Redesigning a Nanobody Against a DUF4176 Protein

The target is a DUF4176 domain-containing protein from Bombilactobacillus thymidiniphilus.

Target sequence: MNDTILPIGSIVTLQQSTAVPVMIINRTPLYYEKDKCLGYVDYSSVLYPEGLDGDGQELYYFNQEDIADILFLGYRDAEELEFENNYDDIKATFKYPKLTIPVADSDTNPEN

Starting nanobody, numbered sequentially along the chain: QVQLVESGGGLVQPGGSLRLSCVASGFTSSPYEDNWFRQAPGKEREFVAGVVGSRGRTYYADSVKGRFTVSRDDAKNTVYLQMNSLKPEDTGVYYCKRSRPGLSWALWGQGTQVTVSS

Modelled complex:
Amino acid sequence: MNDTILPIGSIVTLQQSTAVPVMIINRTPLYYEKDKCLGYVDYSSVLYPEGLDGDGQELYYFNQEDIADILFLGYRDAEELEFENNYDDIKATFKYPKLTIPVADSDTNPEN
Amino acid sequence: QVQLVESGGGLVQPGGSLRLSCVASGFTSSPYEDNWFRQAPGKEREFVAGVVGSRGRTYYADSVKGRFTVSRDDAKNTVYLQMNSLKPEDTGVYYCKRSRPGLSWALWGQGTQVTVSS
Repeated sequence: MNDTILPIGSIVTLQQSTAVPVMIINRTPLYYEKDKCLGYVDYSSVLYPEGLDGDGQELYYFNQEDIADILFLGYRDAEELEFENNYDDIKATFKYPKLTIPVADSDTNPEN
Repeated sequence: QVQLVESGGGLVQPGGSLRLSCVASGFTSSPYEDNWFRQAPGKEREFVAGVVGSRGRTYYADSVKGRFTVSRDDAKNTVYLQMNSLKPEDTGVYYCKRSRPGLSWALWGQGTQVTVSS
């Protein structure tokens, strides 16, 4: 798999989803469950082409290893290239762990 | 705590119809991807139909397009599969699967048998 972090605006498919593609809107988002930060992942995204729903709440989180295909690569300028080149260093400054394969505890331990 | 329970399977003649239900309980988060899969004896489980996101976009395997309809009733926490114009090749155990795009987990129901035969 490609280990390079993808730019915002990239459109990908995911290995464990039969749904249509998602568009990346953030890198290193924090993942929360019941107001508690569990860690970060590589990406948050929206369904493509729907975008955010009317509530602005429909975000989908995943890591580099969850990507199946890259359908469109987002725009890269000099600032984006700098972010990508420094991504490992940026991750090393986080006080939260990286979630590898987010466990389904929100769905196997209902939050209500 | 969380579970999926399918129902509505049975024996039906070719050309007939069945409506499967998948009742989801214990879930607090949306949006979800809810899929139906089926498995015939000796074959791998194959995708049938699904619904994703708050807007409920649906998608289908080519083999069932025009004959099957997936829908979701959020008030009843239920996903349906309406199967029309059934053929013998539709025979199998039908499973409801719930996941969220991007997460590696999936929850499967127990399955319900659909048999299409004269």

All structures and outcomes here come from computation, not from experiment.

In the first round, with Thr28Pro/Arg100Trp, the binder is expected to bind far less tightly than the starting design, our initial baseline. Binder Thr28 only grazes the target, whereas Arg100 in CDR3 hydrogen-bonds to target Tyr31 and lies against Tyr60. The variant has no reliable pose. Losing the arginine is a plausible cause, but the mutations are not separated.

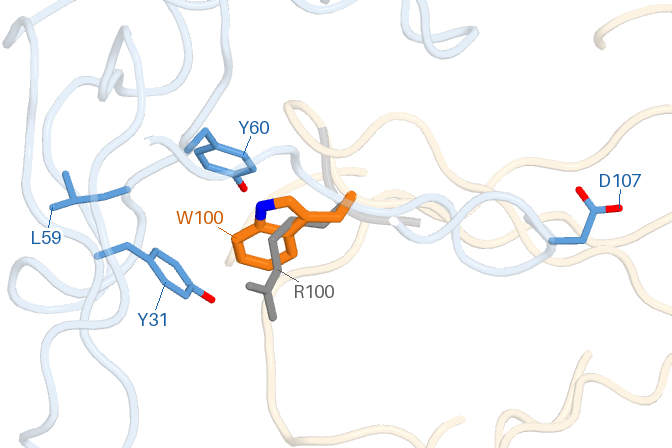
Arg100Trp near target Tyr31, Leu59, Tyr60 and Asp107, with the old side chain gray, the new one orange and target residues blue. The close-ups each come from a single predicted structure, whose polar contacts are dashed; the text counts only contacts that most of the models share.

The Pro101Leu/Trp105Tyr variant is examined next, and the predicted result is approximate parity with the baseline. In CDR3, leucine rests on target Tyr60 as proline did, and tyrosine, like tryptophan, only brushes the target. The pose shifts, trading some contacts for others, and neither mutation is kept.

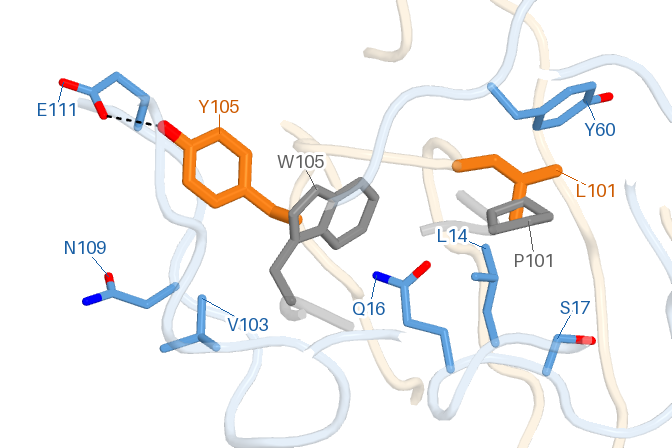
Pro101Leu/Trp105Tyr with nearby target residues, including Tyr60, Val103 and Asn109.

Given Tyr32Met/Ala106Ile, the modelled binder engages the target more readily. In CDR1, Tyr32 hydrogen-bonded to target Asp107; in the shifted pose, Met32 settles against target Val20, Val22, Leu47 and Tyr60, a hydrophobic patch suited to a flexible, nonpolar chain. In CDR3, Ile106 reaches target Gln16, where alanine had no lasting contact. Either could contribute, and both enter the baseline.

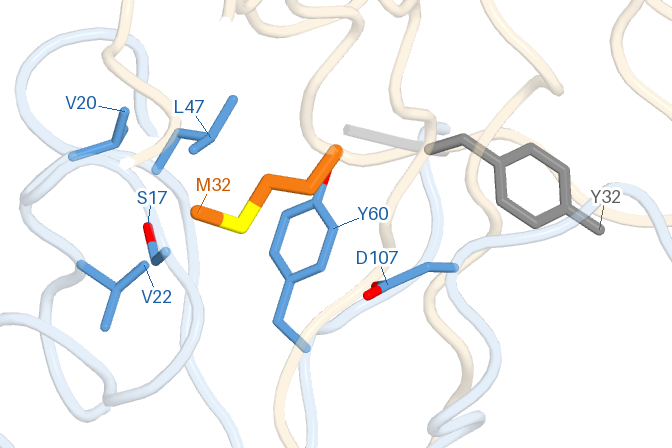
Tyr32Met among target Val20, Val22, Leu47, Tyr60 and Asp107.

Against the target, the Ser54Asn variant is predicted to perform better than the baseline. This CDR2 serine hydrogen-bonded to target Asp53. Asparagine retains that bond and also packs against target Glu58, bonding to it through both side chain and backbone. The longer amide probably spans these acidic residues more easily, and it is carried forward.

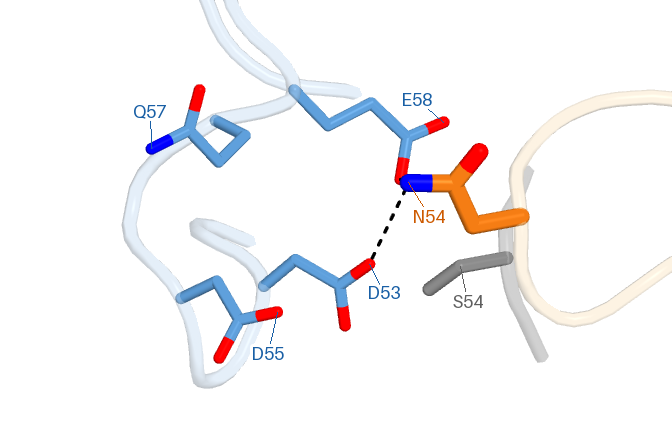
Ser54Asn beside target Asp53, Asp55, Gln57 and Glu58.

With Trp105Asn, binding is expected to be much weaker. In the current baseline, the tryptophan lies against target Asn109 and Glu111; with asparagine, no dependable pose emerges. The broad ring may provide packing, or support for CDR3, that a small amide cannot. Tryptophan stays.

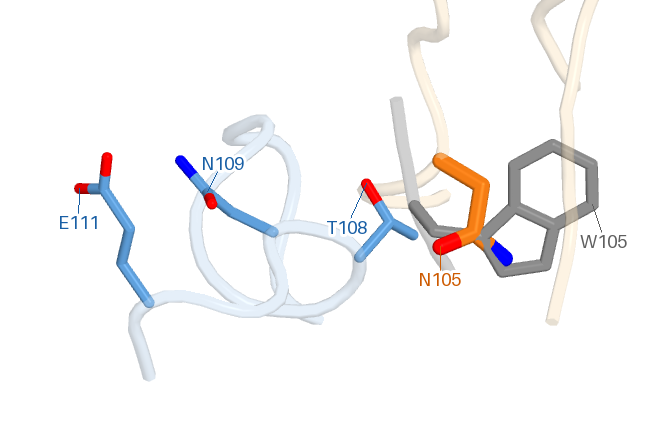
Trp105Asn near target Thr108, Asn109 and Glu111.

For Leu103Lys, the computed result is a large loss relative to the baseline. This CDR3 leucine nestles against target Tyr31, Tyr61 and Ile101, while its backbone hydrogen-bonds to that of Tyr61. The variant cannot be placed with confidence, probably because a charge is costly in such nonpolar surroundings, and it is discarded.

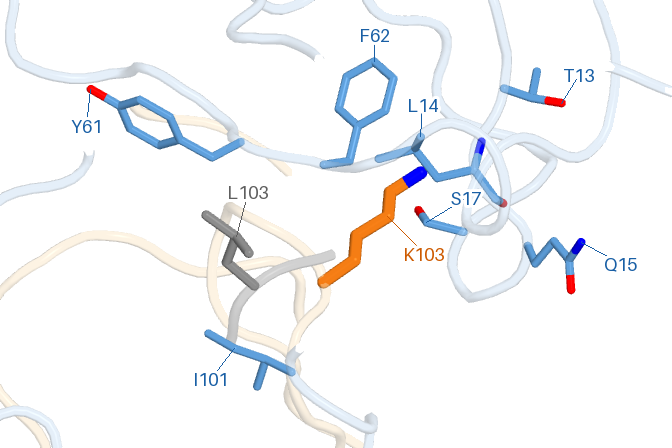
Leu103Lys laid onto the earlier design's pose, near target residues including Tyr61, Phe62 and Ile101.

Carrying Gly53Asn, the binder is predicted to recognize the target far less readily. This CDR2 glycine makes only glancing contact with target Leu47, Glu58 and Tyr60, yet replacing it leaves no credible pose. There may be no room for a side chain, or the loop may need backbone angles that favor glycine. Glycine is retained.

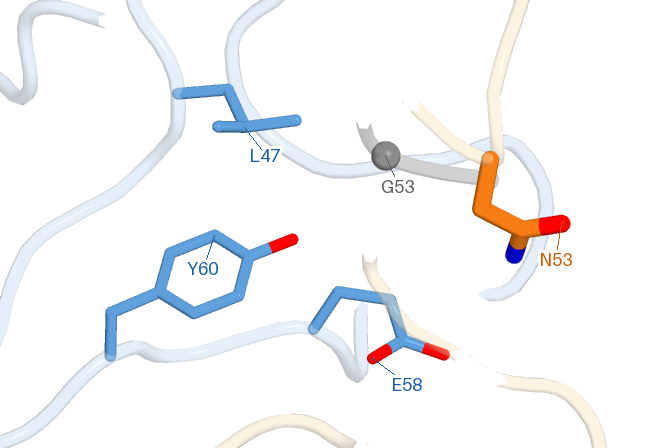
Gly53Asn beside target Leu47, Glu58 and Tyr60.

The Glu33Ser/Asn54Gly variant performs far worse than the baseline in the prediction. Binder Glu33 in CDR1 hydrogen-bonded to target Ser17, and Asn54 to target Asp53 and Glu58. Shortening both side chains plausibly removes polar anchors from both loops, though their separate importance is unknown. The pose becomes uncertain, and the pair is dropped.

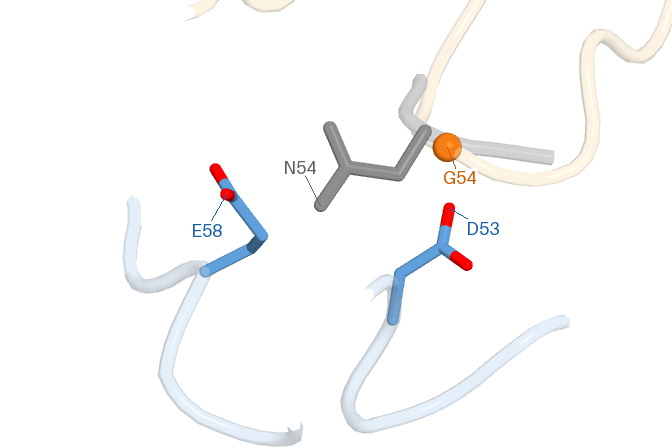
Asn54Gly beside target Asp53 and Glu58.

With Val52Ser/Trp105Asn, the binder is expected to hold much less tightly, again without a trustworthy pose. Val52 in CDR2 packed against target Val20 and Leu47, and Trp105 against target Asn109 and Glu111. Serine seems a poor match for the valine's nonpolar partners, but Trp105Asn alone already gives a large loss, so this round says little about position 52. The baseline stands.

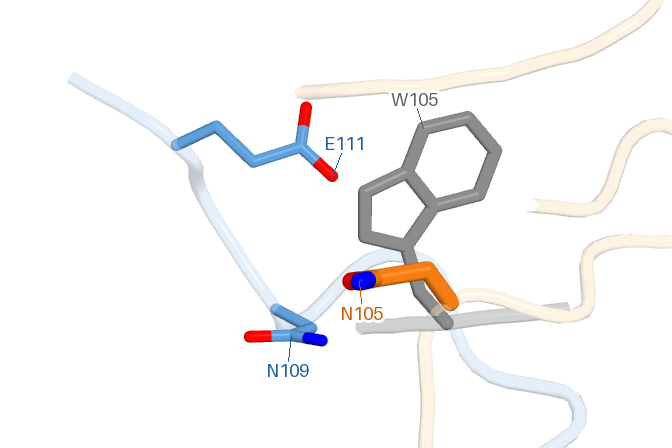
Trp105Asn laid onto the earlier design's pose, near target Asn109 and Glu111.

When Tyr59Arg/Leu103Ile is examined, the modelled result is a gain over the baseline. In CDR2, Tyr59 rested on target Ala19 and Val20; arginine keeps the Val20 contact and hydrogen-bonds to both the side chain and backbone of target Thr18. Ile103 preserves the contacts with target Tyr31 and Tyr61, including the backbone bond, and exchanges Ile101 for Val41 and Leu99. Unlike lysine, it keeps this site nonpolar. Both mutations are adopted, and the credit belongs to the pair.

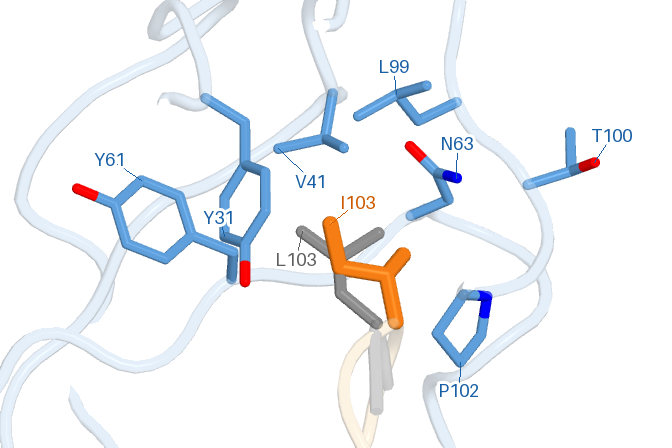
Leu103Ile among target residues including Tyr31, Val41, Tyr61 and Leu99.

Bearing Pro31Met/Leu107Lys, the binder is predicted to engage the target much less readily. In CDR1, Met31 packs against target Glu58 and Tyr60, where proline merely skimmed Tyr60. Position 107 in CDR3 makes only faint contact before and after. However, the pose moves, and binder Met32 loses target Val20, Leu47 and Tyr60. The local gain apparently cannot repay that loss, and the pair is set aside.

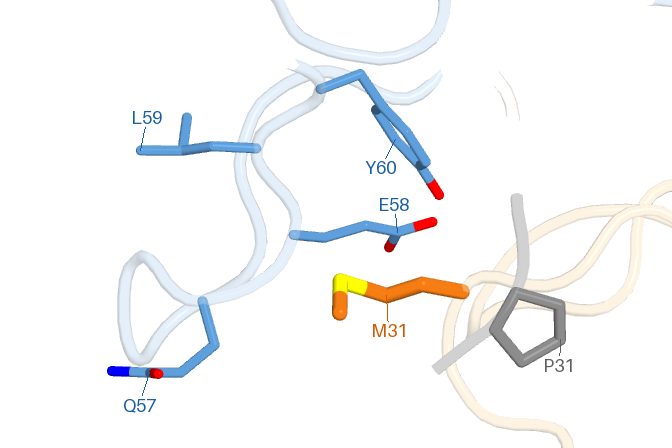
Pro31Met near target Gln57, Glu58, Leu59 and Tyr60.

The Asn54His/Trp105Phe variant is computed to outperform the baseline. Asn54 bonded to target Asp53 and leaned on Glu58; His54 bonds to Asp53 through its backbone and packs against target Asp53 and Gly54. Trp105 has no persistent contact in this baseline, and phenylalanine just reaches target Pro102 while remaining aromatic. Histidine's flat ring may fit the target loop well, but its effect is not isolated. Both mutations are kept.

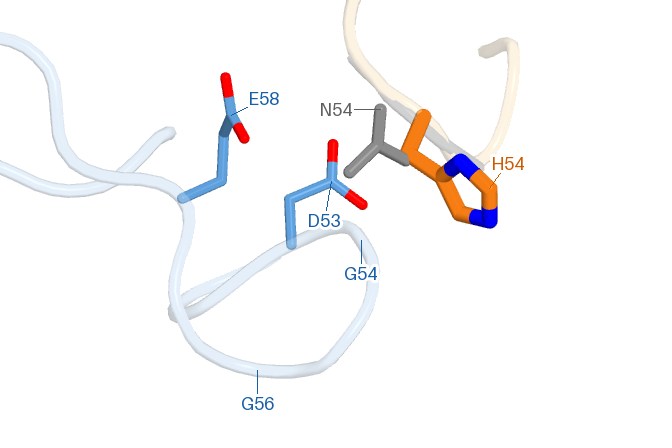
Asn54His beside target Asp53, Gly54, Gly56 and Glu58.

With His54Ser/Lys97His, the binder is expected to bind less tightly. Serine hydrogen-bonds to target Asp53 and the Gly54 backbone but lacks the ring's packing. In CDR3, Lys97 bonded to the backbone of target Gln16, a contact the shorter histidine does not sustain. Either loss might account for the decline, and the baseline is unchanged.

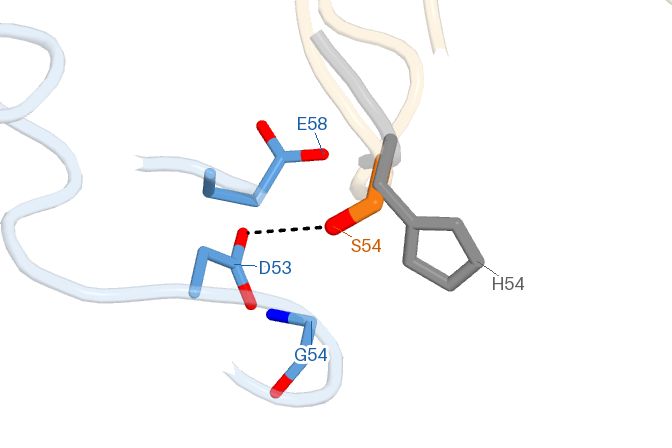
His54Ser beside target Asp53, Gly54 and Glu58.

For Ser99Val, the predicted result is a steep loss against the baseline. Both residues sit at the edge of contact with target Gln16, so the contacts do not explain it. The pose shifts, perhaps because branched valine reshapes CDR3. Serine remains.

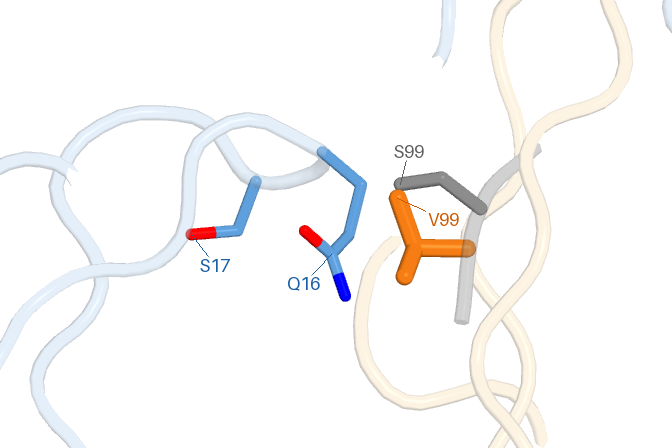
Ser99Val near target Gln16 and Ser17.

Given Arg100Thr, the modelled binder associates far less readily with the target. Arg100 now forms a salt bridge with target Glu58, hydrogen-bonds to the Leu59 backbone and lies along Tyr60. Threonine only brushes Tyr60, and the pose shifts. The site appears to need a long, positively charged chain, which also fits the earlier tryptophan variant. Arginine is retained.

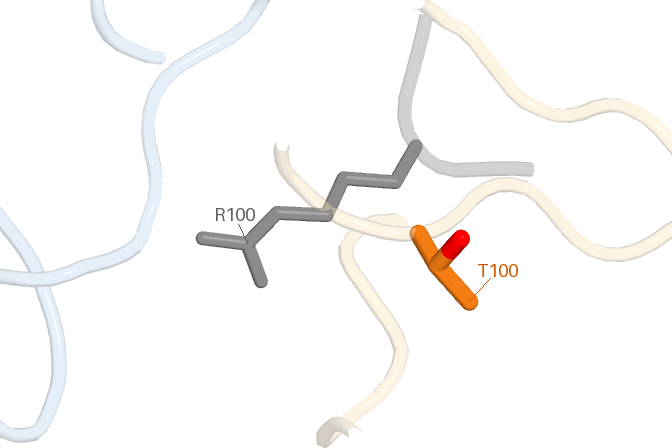
Arg100Thr, with the old binder laid onto the new pose and no target residue close enough to be drawn.

Against the target, the Leu107Pro variant is predicted to fare far worse than the baseline. Leucine packed against target Asp105, whereas proline scarcely reaches Glu111. As the pose moves, binder Lys97 loses its bond to target Gln16, and Ile103 loses target Val41 and its backbone bond to Tyr61. Proline's constrained backbone may distort CDR3, and the mutation is not kept.

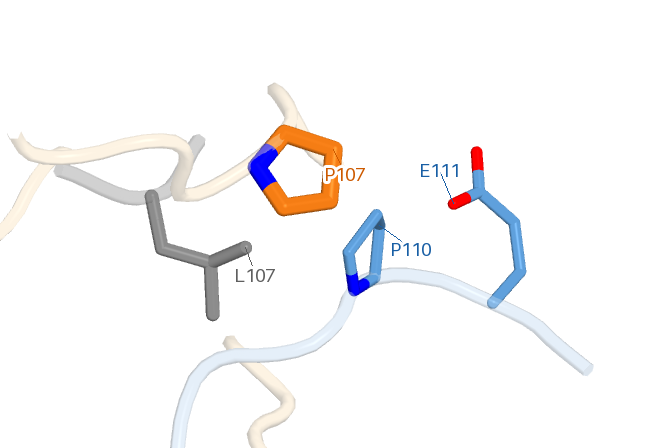
Leu107Pro, with the old binder laid onto the new pose, near target Pro110 and Glu111.

With Met32Ile, much weaker binding is expected. Methionine packed against target Val20, Leu47 and Tyr60, but isoleucine makes no stable target contact. Hydrophobicity alone seems insufficient: the patch probably calls for methionine's reach and flexibility. Methionine stays.

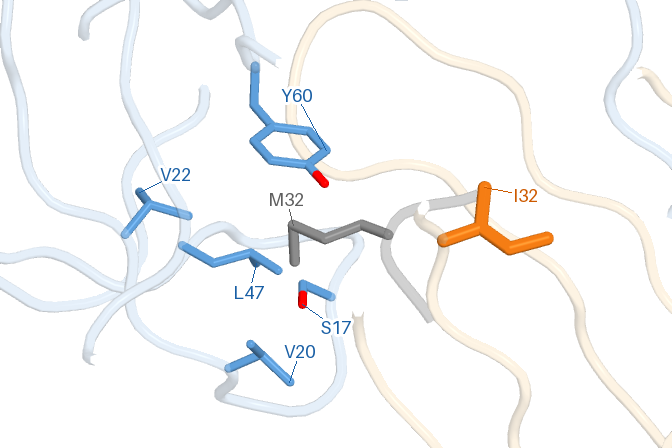
Met32Ile near target Val20, Val22, Leu47 and Tyr60.

The best design is therefore the baseline from round twelve, carrying Tyr32Met/Ser54His/Tyr59Arg/Leu103Ile/Trp105Phe/Ala106Ile. It has a confidently modelled interface and is predicted to bind far better than the starting nanobody.

Final sequence: QVQLVESGGGLVQPGGSLRLSCVASGFTSSPMEDNWFRQAPGKEREFVAGVVGHRGRTRYADSVKGRFTVSRDDAKNTVYLQMNSLKPEDTGVYYCKRSRPGISFILWGQGTQVTVSS

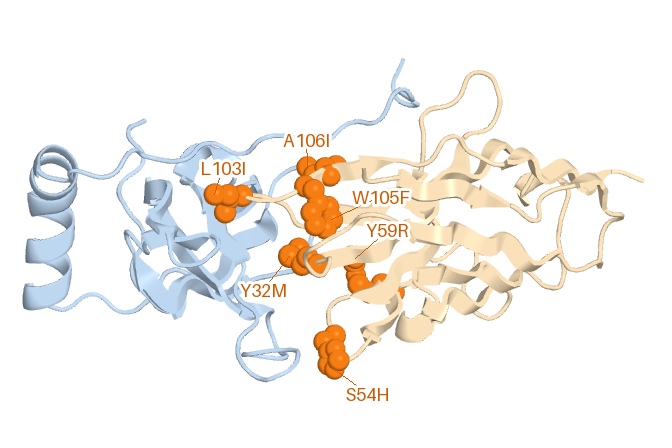
The final complex, with the target pale blue, the binder pale orange and side chains that differ from the start as orange spheres.

The predictions favor a binder that covers two hydrophobic areas of this target. The patch at target Val20, Leu47 and Tyr60 suits a flexible methionine at binder position 32, with Val52 alongside. The site formed by target Tyr31, Val41, Tyr61 and Leu99 suits an aliphatic residue at binder position 103, whose backbone pairs with that of Tyr61.

Around these areas, the favored design supplies polar partners. Binder Arg100, Arg55 and Arg57 form salt bridges with target Glu58, Asp53 and Glu50, respectively. Binder Glu33, Arg59 and Lys97 hydrogen-bond to the target loop from Gln16 to Thr18, and Ile106 rests on Gln16. At binder position 54, asparagine or histidine appears to suit target Asp53, while position 105 seems to prefer an aromatic ring despite its variable contacts.

The predictions argue against a charge at binder position 103, isoleucine at 32, a short neutral chain at 100 and asparagine at 105. They also favor keeping binder Gly53 and Ser99 and avoiding proline at 107, since residues with little direct contact may still hold the binding loops in shape.